The target was ribonuclease P protein component 4 from Candidatus Methanomassiliicoccus intestinalis.

Target sequence: MTKKRISSKEIRHISIDRINTLMQMARNESRYGNYIRSKRYVELARKISNKTKTSIPKGDLYCKTCLSPLIPGMNCRVRLNSGHLCIHCLNCGKIIRTSYAYKKSD

Starting minibinder, 74 residues: QSEFSFFDSDGEIDEEAARRAFRDFWRREGRKYGNISEEGAEKAFQEFLILFRIVRFDPEEIYIFFEALFEKYQ

Folding the sequences together gives this model.
């Protein structure tokens, strides 16, 4: 019996859709104060991301330390310092710094 | 008994038992997420199987994953 092989692109497409849905559900639960359930949704999204080798979209911010979804103005503060972005997770106190540089190729 | 008891004696997924568990979960829990069509339910279940073969979910993770499927397909 022959089983049709599913492509890597199709797996990643399904994975991205599931990750986005889980992260939206996580944000919704966090807004309602259901922090344990919210973190479980983030945990599952990370597991899918890792096992399917699919990056979590940048628009789905989360704290890698406490696994809370990050919602600016609610559970984190975002500051833009020259050349880098500082995100302060108010759930666990971790400060996440990421540099971004002007990047223009041509 | 585990809510998601759909593995055979070899530890492989029993697709028919898993589909029944998903449909039973949908009937019991799905009304709070809105109506999902039979076609949508089958598509959601097929996405579950595809990912389950790569990401071995434990029972709690299966429950969470089914909730996420209802969010997508309602």
């Amino acid at each position: 019996m022959t089983k049709k092989r599913i492509s890597s692109k199709e797996i990643r497409h399904i994975s991205i859709d599931r990750i986005n849905t889980l992260m939206q559900m996580a944000r919704n639960e966090s807004r309602y104060g259901n922090y344990i359930r919210s973190k479980r949704y983030v945990e599952l999204a990370r597991k899918i991301s890792n096992k399917t080798k699919t990056s979590i979209p940048k628009g789905d911010l989360y704290c890698k330390t406490c696994l809370s979804p990050l919602i600016p103005g609610m559970n984190c503060r975002v500051r833009l310092n020259s050349g880098h972005l500082c995100i302060h997770c108010l759930n666990c106190g971790k400060i996440i710094r990421t540099s971004y540089a002007y990047k223009k190729s041509d | 008994q585990s809510e998601f008891s759909f593995f055979d004696s070899d530890g492989e997924i029993d697709e028919e038992a898993a589909r029944r568990a998903f449909r039973d979960f949908w009937r019991r829990e799905g009304r709070k997420y809105g109506n999902i069509s039979e076609e949508g339910a089958e598509k959601a279940f097929q996405e579950f199987l595809i990912l389950f073969r790569i990401v071995r979910f434990d029972p709690e993770e299966i429950y969470i994953f089914f909730e996420a499927l209802f969010e997508k397909y309602q």

All structures and outcomes described here were computed, and none was measured in an experiment.

The first round, E60R+F65Y, ranked far worse than the starting design, which remained the baseline. In the binder's third helix, Glu60 had formed a salt bridge with target Arg40, while Phe65 had rested against target Arg18, Leu44 and Ile48. The variant could not be placed reliably on the target. Arginine facing arginine may have been repulsive, and a tyrosine hydroxyl may have suited the largely nonpolar patch poorly, but the two effects could not be separated.

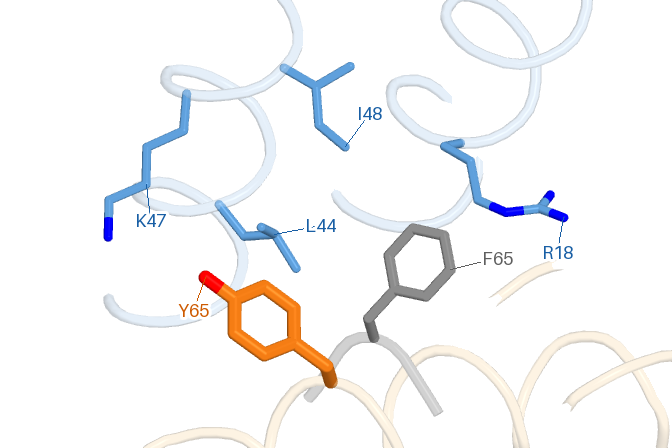
Binder mutation F65Y beside target Arg18, Leu44, Lys47 and Ile48, with the old side chain in gray, the new one in orange and target residues in blue. These views use one predicted model apiece and draw its polar contacts as dashes; the discussion ignores those that don't recur across predictions.

With I50T+L69A, predicted affinity increased, and this design became the baseline. In the binder's second helix, the smaller, more polar Thr50 kept the contacts that isoleucine had made with target Ile6 and Ile14. In the third, Leu69 had leaned on target Arg18, which alanine only grazed. Elsewhere, binder Glu71 reached target Thr21, binder Leu51 left target Arg18, and binder Phe65 lost target Leu44 and Ile48. These changes did not readily explain the gain.

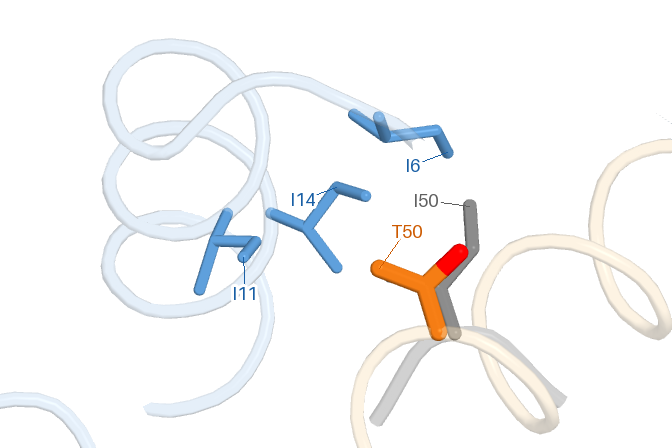
Binder mutation I50T with target Ile6, Ile11 and Ile14.

E60D+K72P brought a large decrease in predicted affinity. The binder shifted on the target, and its shorter Asp60 paired with target Lys58 instead of Arg40. Farther along the third helix, binder Lys72 had formed a salt bridge with target Asp17, whereas proline found no lasting partner. A backbone hydrogen bond between binder Arg56 and target Lys47 also disappeared. Either the reduced reach of aspartate or distortion of the helix by proline could have contributed.

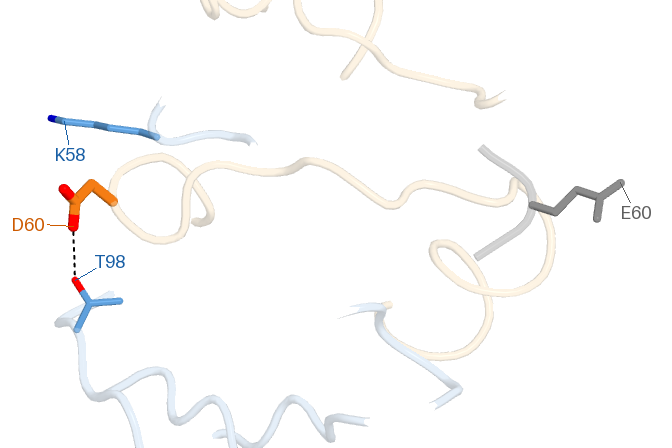
Binder mutation E60D near target Lys58 and Thr98, with the old binder superimposed on the new pose.

The next round, Q46D+I54P, ranked far worse than the baseline. Both positions lay in the binder's second helix, where Gln46 had no regular contact with the target and Ile54 sat against target Ile11 and Lys51. No dependable binding arrangement emerged for the variant. Proline lacks the backbone amide hydrogen that a helix uses for hydrogen bonding, so a disturbed helix was a plausible cause, although Asp46 may have added to the loss.

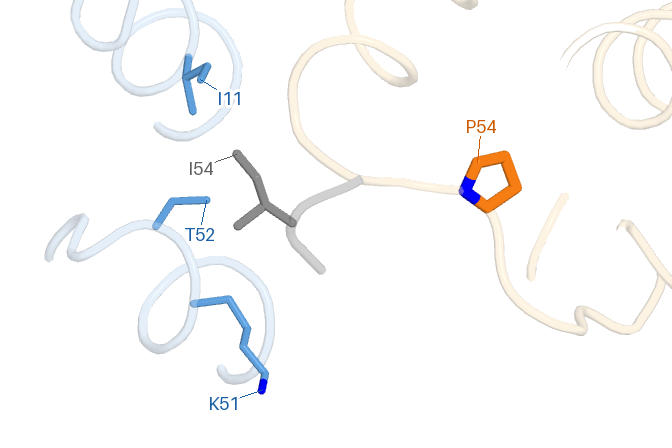
Binder mutation I54P with target Ile11, Lys51 and Thr52, the variant overlaid on the earlier design's pose.

Predicted affinity decreased with E42A+F57W. Binder position 42, in the second helix, made no persistent target contact as either residue. In the loop between the second and third helices, Trp57 covered target Leu44 and Ile48 as phenylalanine had, so the larger ring gained no partner. Binder Glu61 also came close to the similarly charged target Glu43. That repulsion might have mattered, as might an effect of Ala42 within the binder.

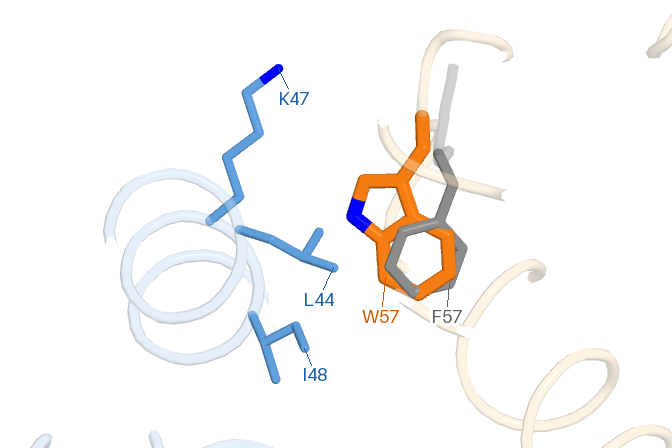
Binder mutation F57W beside target Leu44, Lys47 and Ile48.

For E61Q+K72D, the ranking was far worse. In the baseline's third helix, Glu61 had lain against target Leu44 and formed a salt bridge with target Lys47, while binder Lys72 had paired with target Asp17. The variant's position on the target was too uncertain for new contacts to be read. Glutamine removed the charge from one pair and aspartate would have set acid against acid in the other, which suggested a loss of charge complementarity.

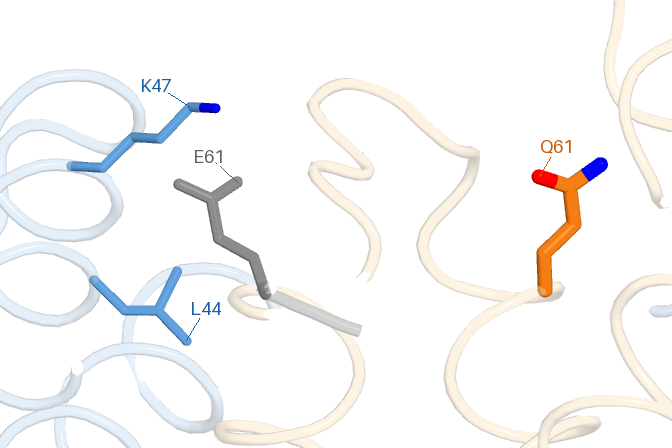
Binder mutation E61Q with target Leu44 and Lys47, the variant placed in the earlier design's pose.

I64L+F65M ranked better and was carried forward, joining I50T+L69A in the baseline. In the binder's third helix, Leu64 kept isoleucine's contacts with target Tyr41 and Leu44. Binder Phe65 had been touching only target Arg18, but Met65 reached Leu44 and Ile48 as well. Binder Leu51 also settled against target Ser15 and Arg18. Against these gains, binder Glu47 approached the negative charge of target Asp17, and binder Arg56 lost its backbone hydrogen bond to target Lys47. Flexible methionine may have fitted the hydrophobic surface better than a rigid ring, and leucine generally favors a helix more than isoleucine does, so either mutation could have helped.

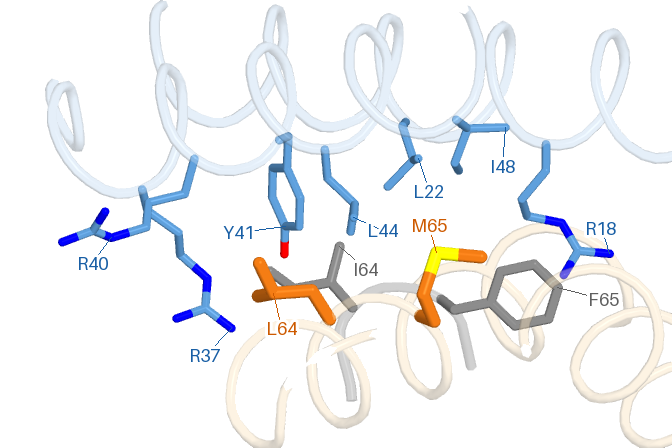
Binder mutations I64L+F65M among target Arg18, Leu22, Arg37, Arg40, Tyr41, Leu44 and Ile48.

I13L+E47D left predicted affinity about where it was, and the baseline was kept. Binder residue 13, in a loop, had no consistent contact with the target before or after. In the second helix, Asp47 preserved glutamate's contact with target Ile14 and its salt bridge to target Arg18, while no longer sitting close to target Asp17. The shorter acid seemed adequate here, but easing that possible repulsion brought no evident benefit.

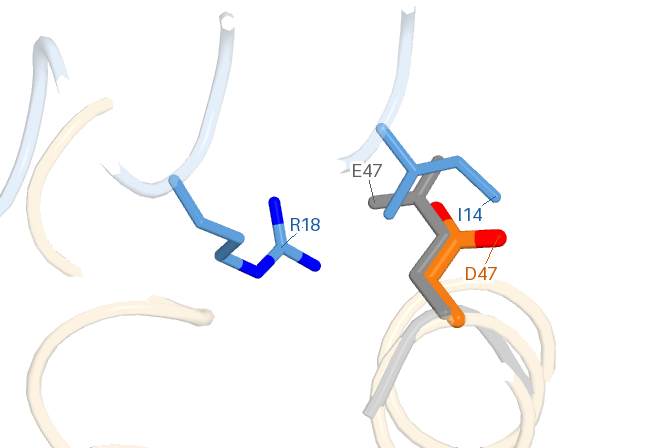
Binder mutation E47D with target Ile14 and Arg18.

Predicted affinity decreased sharply with L64R+E71V. Along the binder's third helix, Leu64 had covered target Tyr41 and Leu44, and Glu71 had rested on target Thr21 and Met25. The prediction gave no trustworthy placement for the variant. Arginine at position 64 would have put a positive charge on a hydrophobic patch near target Arg37 and Arg40, a likely mismatch. Valine, shorter than glutamate and less suited to a helix, may have carried its own cost.

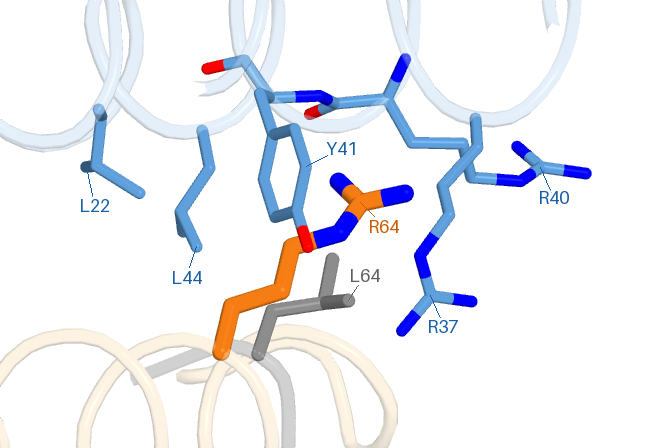
Binder mutation L64R with target Leu22, Arg37, Arg40, Tyr41 and Leu44, the variant superimposed on the earlier design's pose.

The pairing E47D+I54P ranked far worse. The binder moved on the target, with its Asp47 holding the salt bridge to target Arg18 but losing target Ile14. Binder Ile54 had nestled against target Ile11, Lys51 and Thr52, whereas proline only brushed Ile11, and neighboring binder Val55 came away from target Ile48. Since E47D had been tolerated alongside I13L, and both designs containing Pro54 fared badly, disruption of the second helix by proline was the likelier explanation.

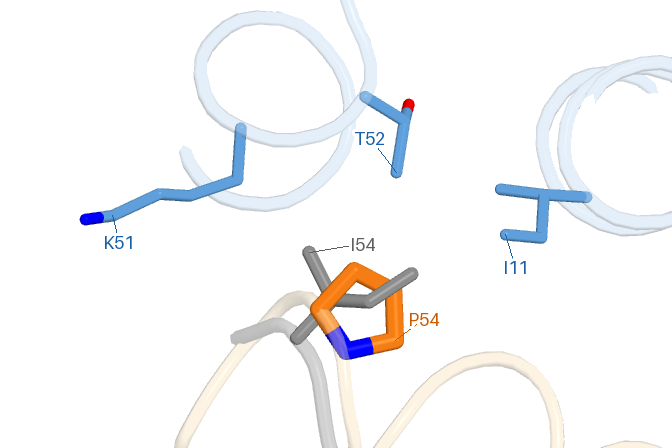
Binder mutation I54P beside target Ile11, Lys51 and Thr52.

Q46D+R56K decreased predicted affinity. Binder position 46 had no stable target partner as glutamine or aspartate, and in the binder's loop Lys56 only skimmed target Lys47, as arginine had. The contacts did not account for the decline.

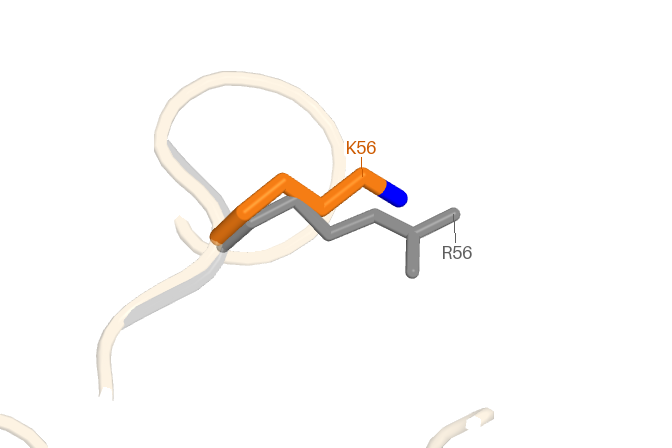
Binder mutation R56K, with no target residue near enough to be drawn.

A round combining E47D+R56K ranked worse than the baseline. Binder Asp47 retained target Ile14 and the salt bridge with Arg18 and was clear of target Asp17, while binder Lys56 remained at the fringe of target Lys47. Binder Glu60 and Leu64 even gained packing against target Arg40, so the interface offered no obvious reason for the loss. The presence of R56K in this round and the previous one hinted that arginine was preferable in the loop, though the mutation was not tested alone.

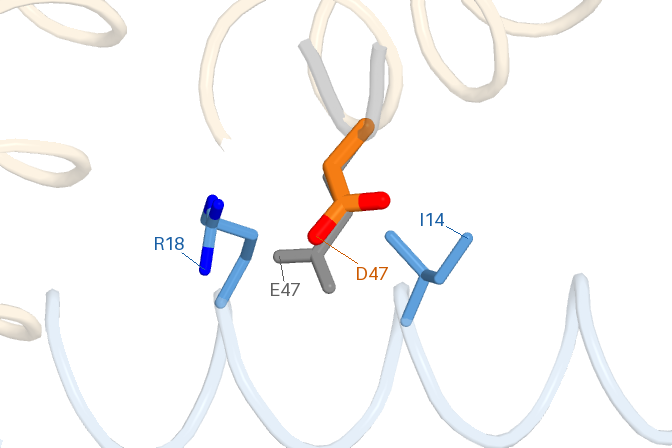
Binder mutation E47D next to target Ile14 and Arg18.

With Q46D+E47D, predicted affinity decreased. Binder Asp46, like the glutamine it replaced, did not engage the target, and binder Asp47 again kept target Ile14 and Arg18 while avoiding Asp17. Aspartate is a poorer helix former than glutamine or glutamate, so adjacent aspartates may have destabilized the second helix in a way that the contacts did not reveal.

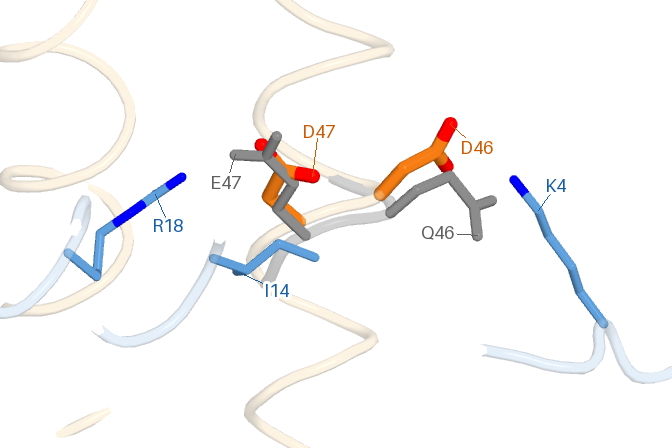
Binder mutations Q46D+E47D with target Lys4, Ile14 and Arg18.

A68V+K72N ranked about level with the baseline and was not adopted. In the third helix, binder Ala68 had touched target Leu22 and Met25, and valine added Arg18 and Thr21. Binder Asn72 gave up lysine's salt bridge with target Asp17 but lay against target Thr21 and hydrogen bonded to it. Elsewhere, binder Ile54 lost target Thr52, binder Leu64 lost target Tyr41, and binder Glu47 drew away from target Asp17. Gains and losses may have balanced, and the Asp17 salt bridge appeared dispensable in this setting.

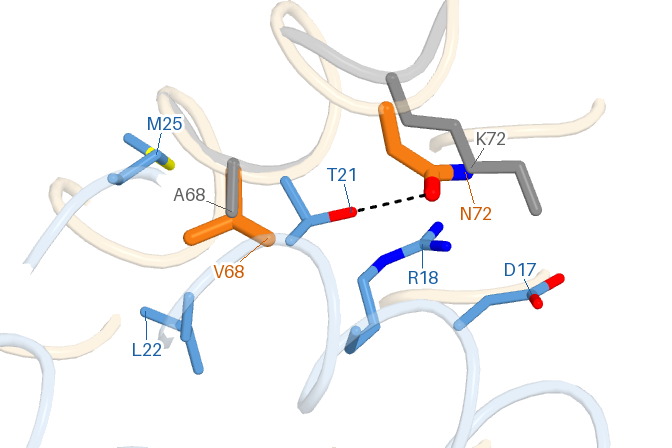
Binder mutations A68V+K72N with target Asp17, Arg18, Thr21, Leu22 and Met25.

A68W+K72N produced a steep decrease in predicted affinity. Binder Trp68 extended alanine's contacts with target Leu22 and Met25 to Arg18 and Thr21, hydrogen bonding to the latter. Binder Asn72, however, lacked the Asp17 salt bridge and made only glancing contact with target Thr21 and Met25. Binder Leu51 lost target Ser15, and binder Met65 lost target Ile48. This design differed from the previous variant only at position 68, which singled out tryptophan. Its bulk probably kept the rest of the binder from seating properly.

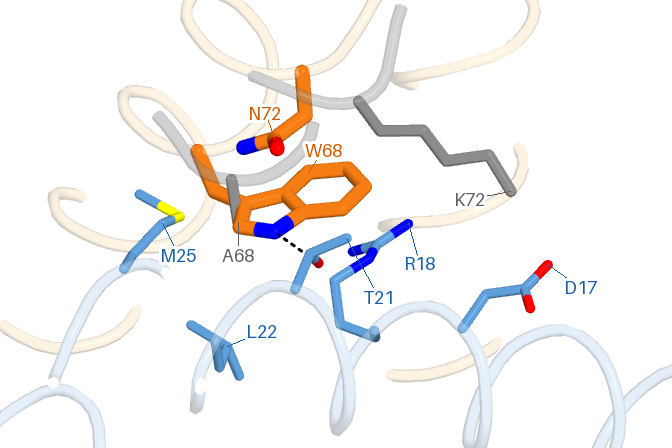
Binder mutations A68W+K72N with target Asp17, Arg18, Thr21, Leu22 and Met25.

The design carrying F57I+M65V ranked far worse. In the baseline, Phe57 from the binder's loop and Met65 from its third helix had converged on target Leu44 and Ile48, with Met65 also meeting target Arg18. No convincing complex was predicted for the variant. Both replacements were hydrophobic, but they were shorter and branched near the backbone, so they may have lacked the reach to cover this shared patch.

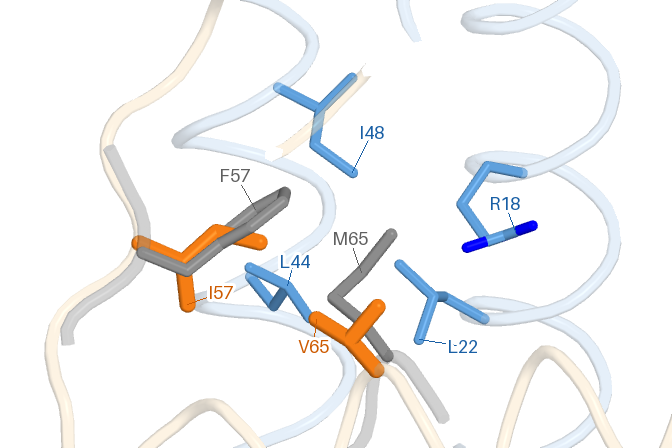
Binder mutations F57I+M65V with target Arg18, Leu22, Leu44 and Ile48.

Predicted affinity was essentially unchanged by S5N+I54V, and the baseline stood. Binder residue 5, in a loop, had no sustained target contact in either form. Binder Val54 lost isoleucine's contact with target Ile11 and only lightly met target Lys51 and Thr52. That so much packing could go at no apparent cost suggested that the earlier Pro54 designs had suffered more from a disturbed backbone than from a smaller side chain.

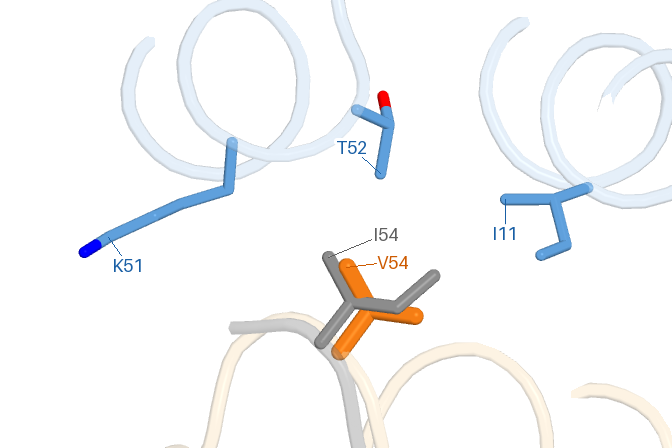
Binder mutation I54V with target Ile11, Lys51 and Thr52.

The best design overall was the baseline set in the seventh round, carrying I50T+I64L+F65M+L69A. It ranked far better than the starting design, and its interface was predicted with confidence.

Final sequence: QSEFSFFDSDGEIDEEAARRAFRDFWRREGRKYGNISEEGAEKAFQEFLTLFRIVRFDPEEIYLMFEAAFEKYQ

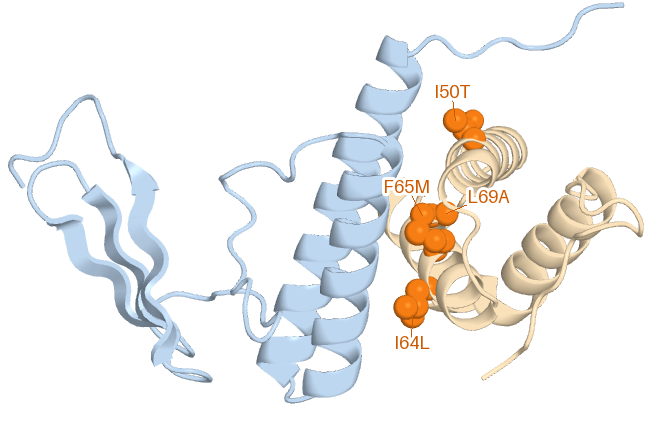
The whole final complex, with the target in pale blue, the binder in pale orange and the side chains that differ from the start as orange spheres.

The predictions favored a binder that covered target Tyr41, Leu44 and Ile48 with hydrophobic side chains of suitable shape and reach, supplied here by Val55, Phe57, Leu64 and Met65. Beside this core, binder Thr50 and Leu51 covered target Ile14, and binder position 54, near target Lys51 and Thr52, accepted isoleucine or valine. Binder position 68, facing target Leu22 and Met25, suited a small residue such as alanine or valine.

Around that packing, the favored designs met the target's basic residues with acids: binder Glu47 with target Arg18, Glu60 with Arg40, Glu61 with Lys47, and Glu67, which was never varied, with Arg37. Binder position 72 could offer lysine to target Asp17 or, alongside Val68, asparagine to target Thr21.

Because mutations came in pairs, most cautions remained inferences. The predictions argued most clearly against tryptophan at binder position 68 and proline in the contacting helices. They also disfavored designs with arginine at 60 or 64, a neutralized Glu61 together with an acid at 72, or short branched residues at both 57 and 65, and more tentatively those with Asp46, Lys56, Trp57, Asp60 or Tyr65 in the binder.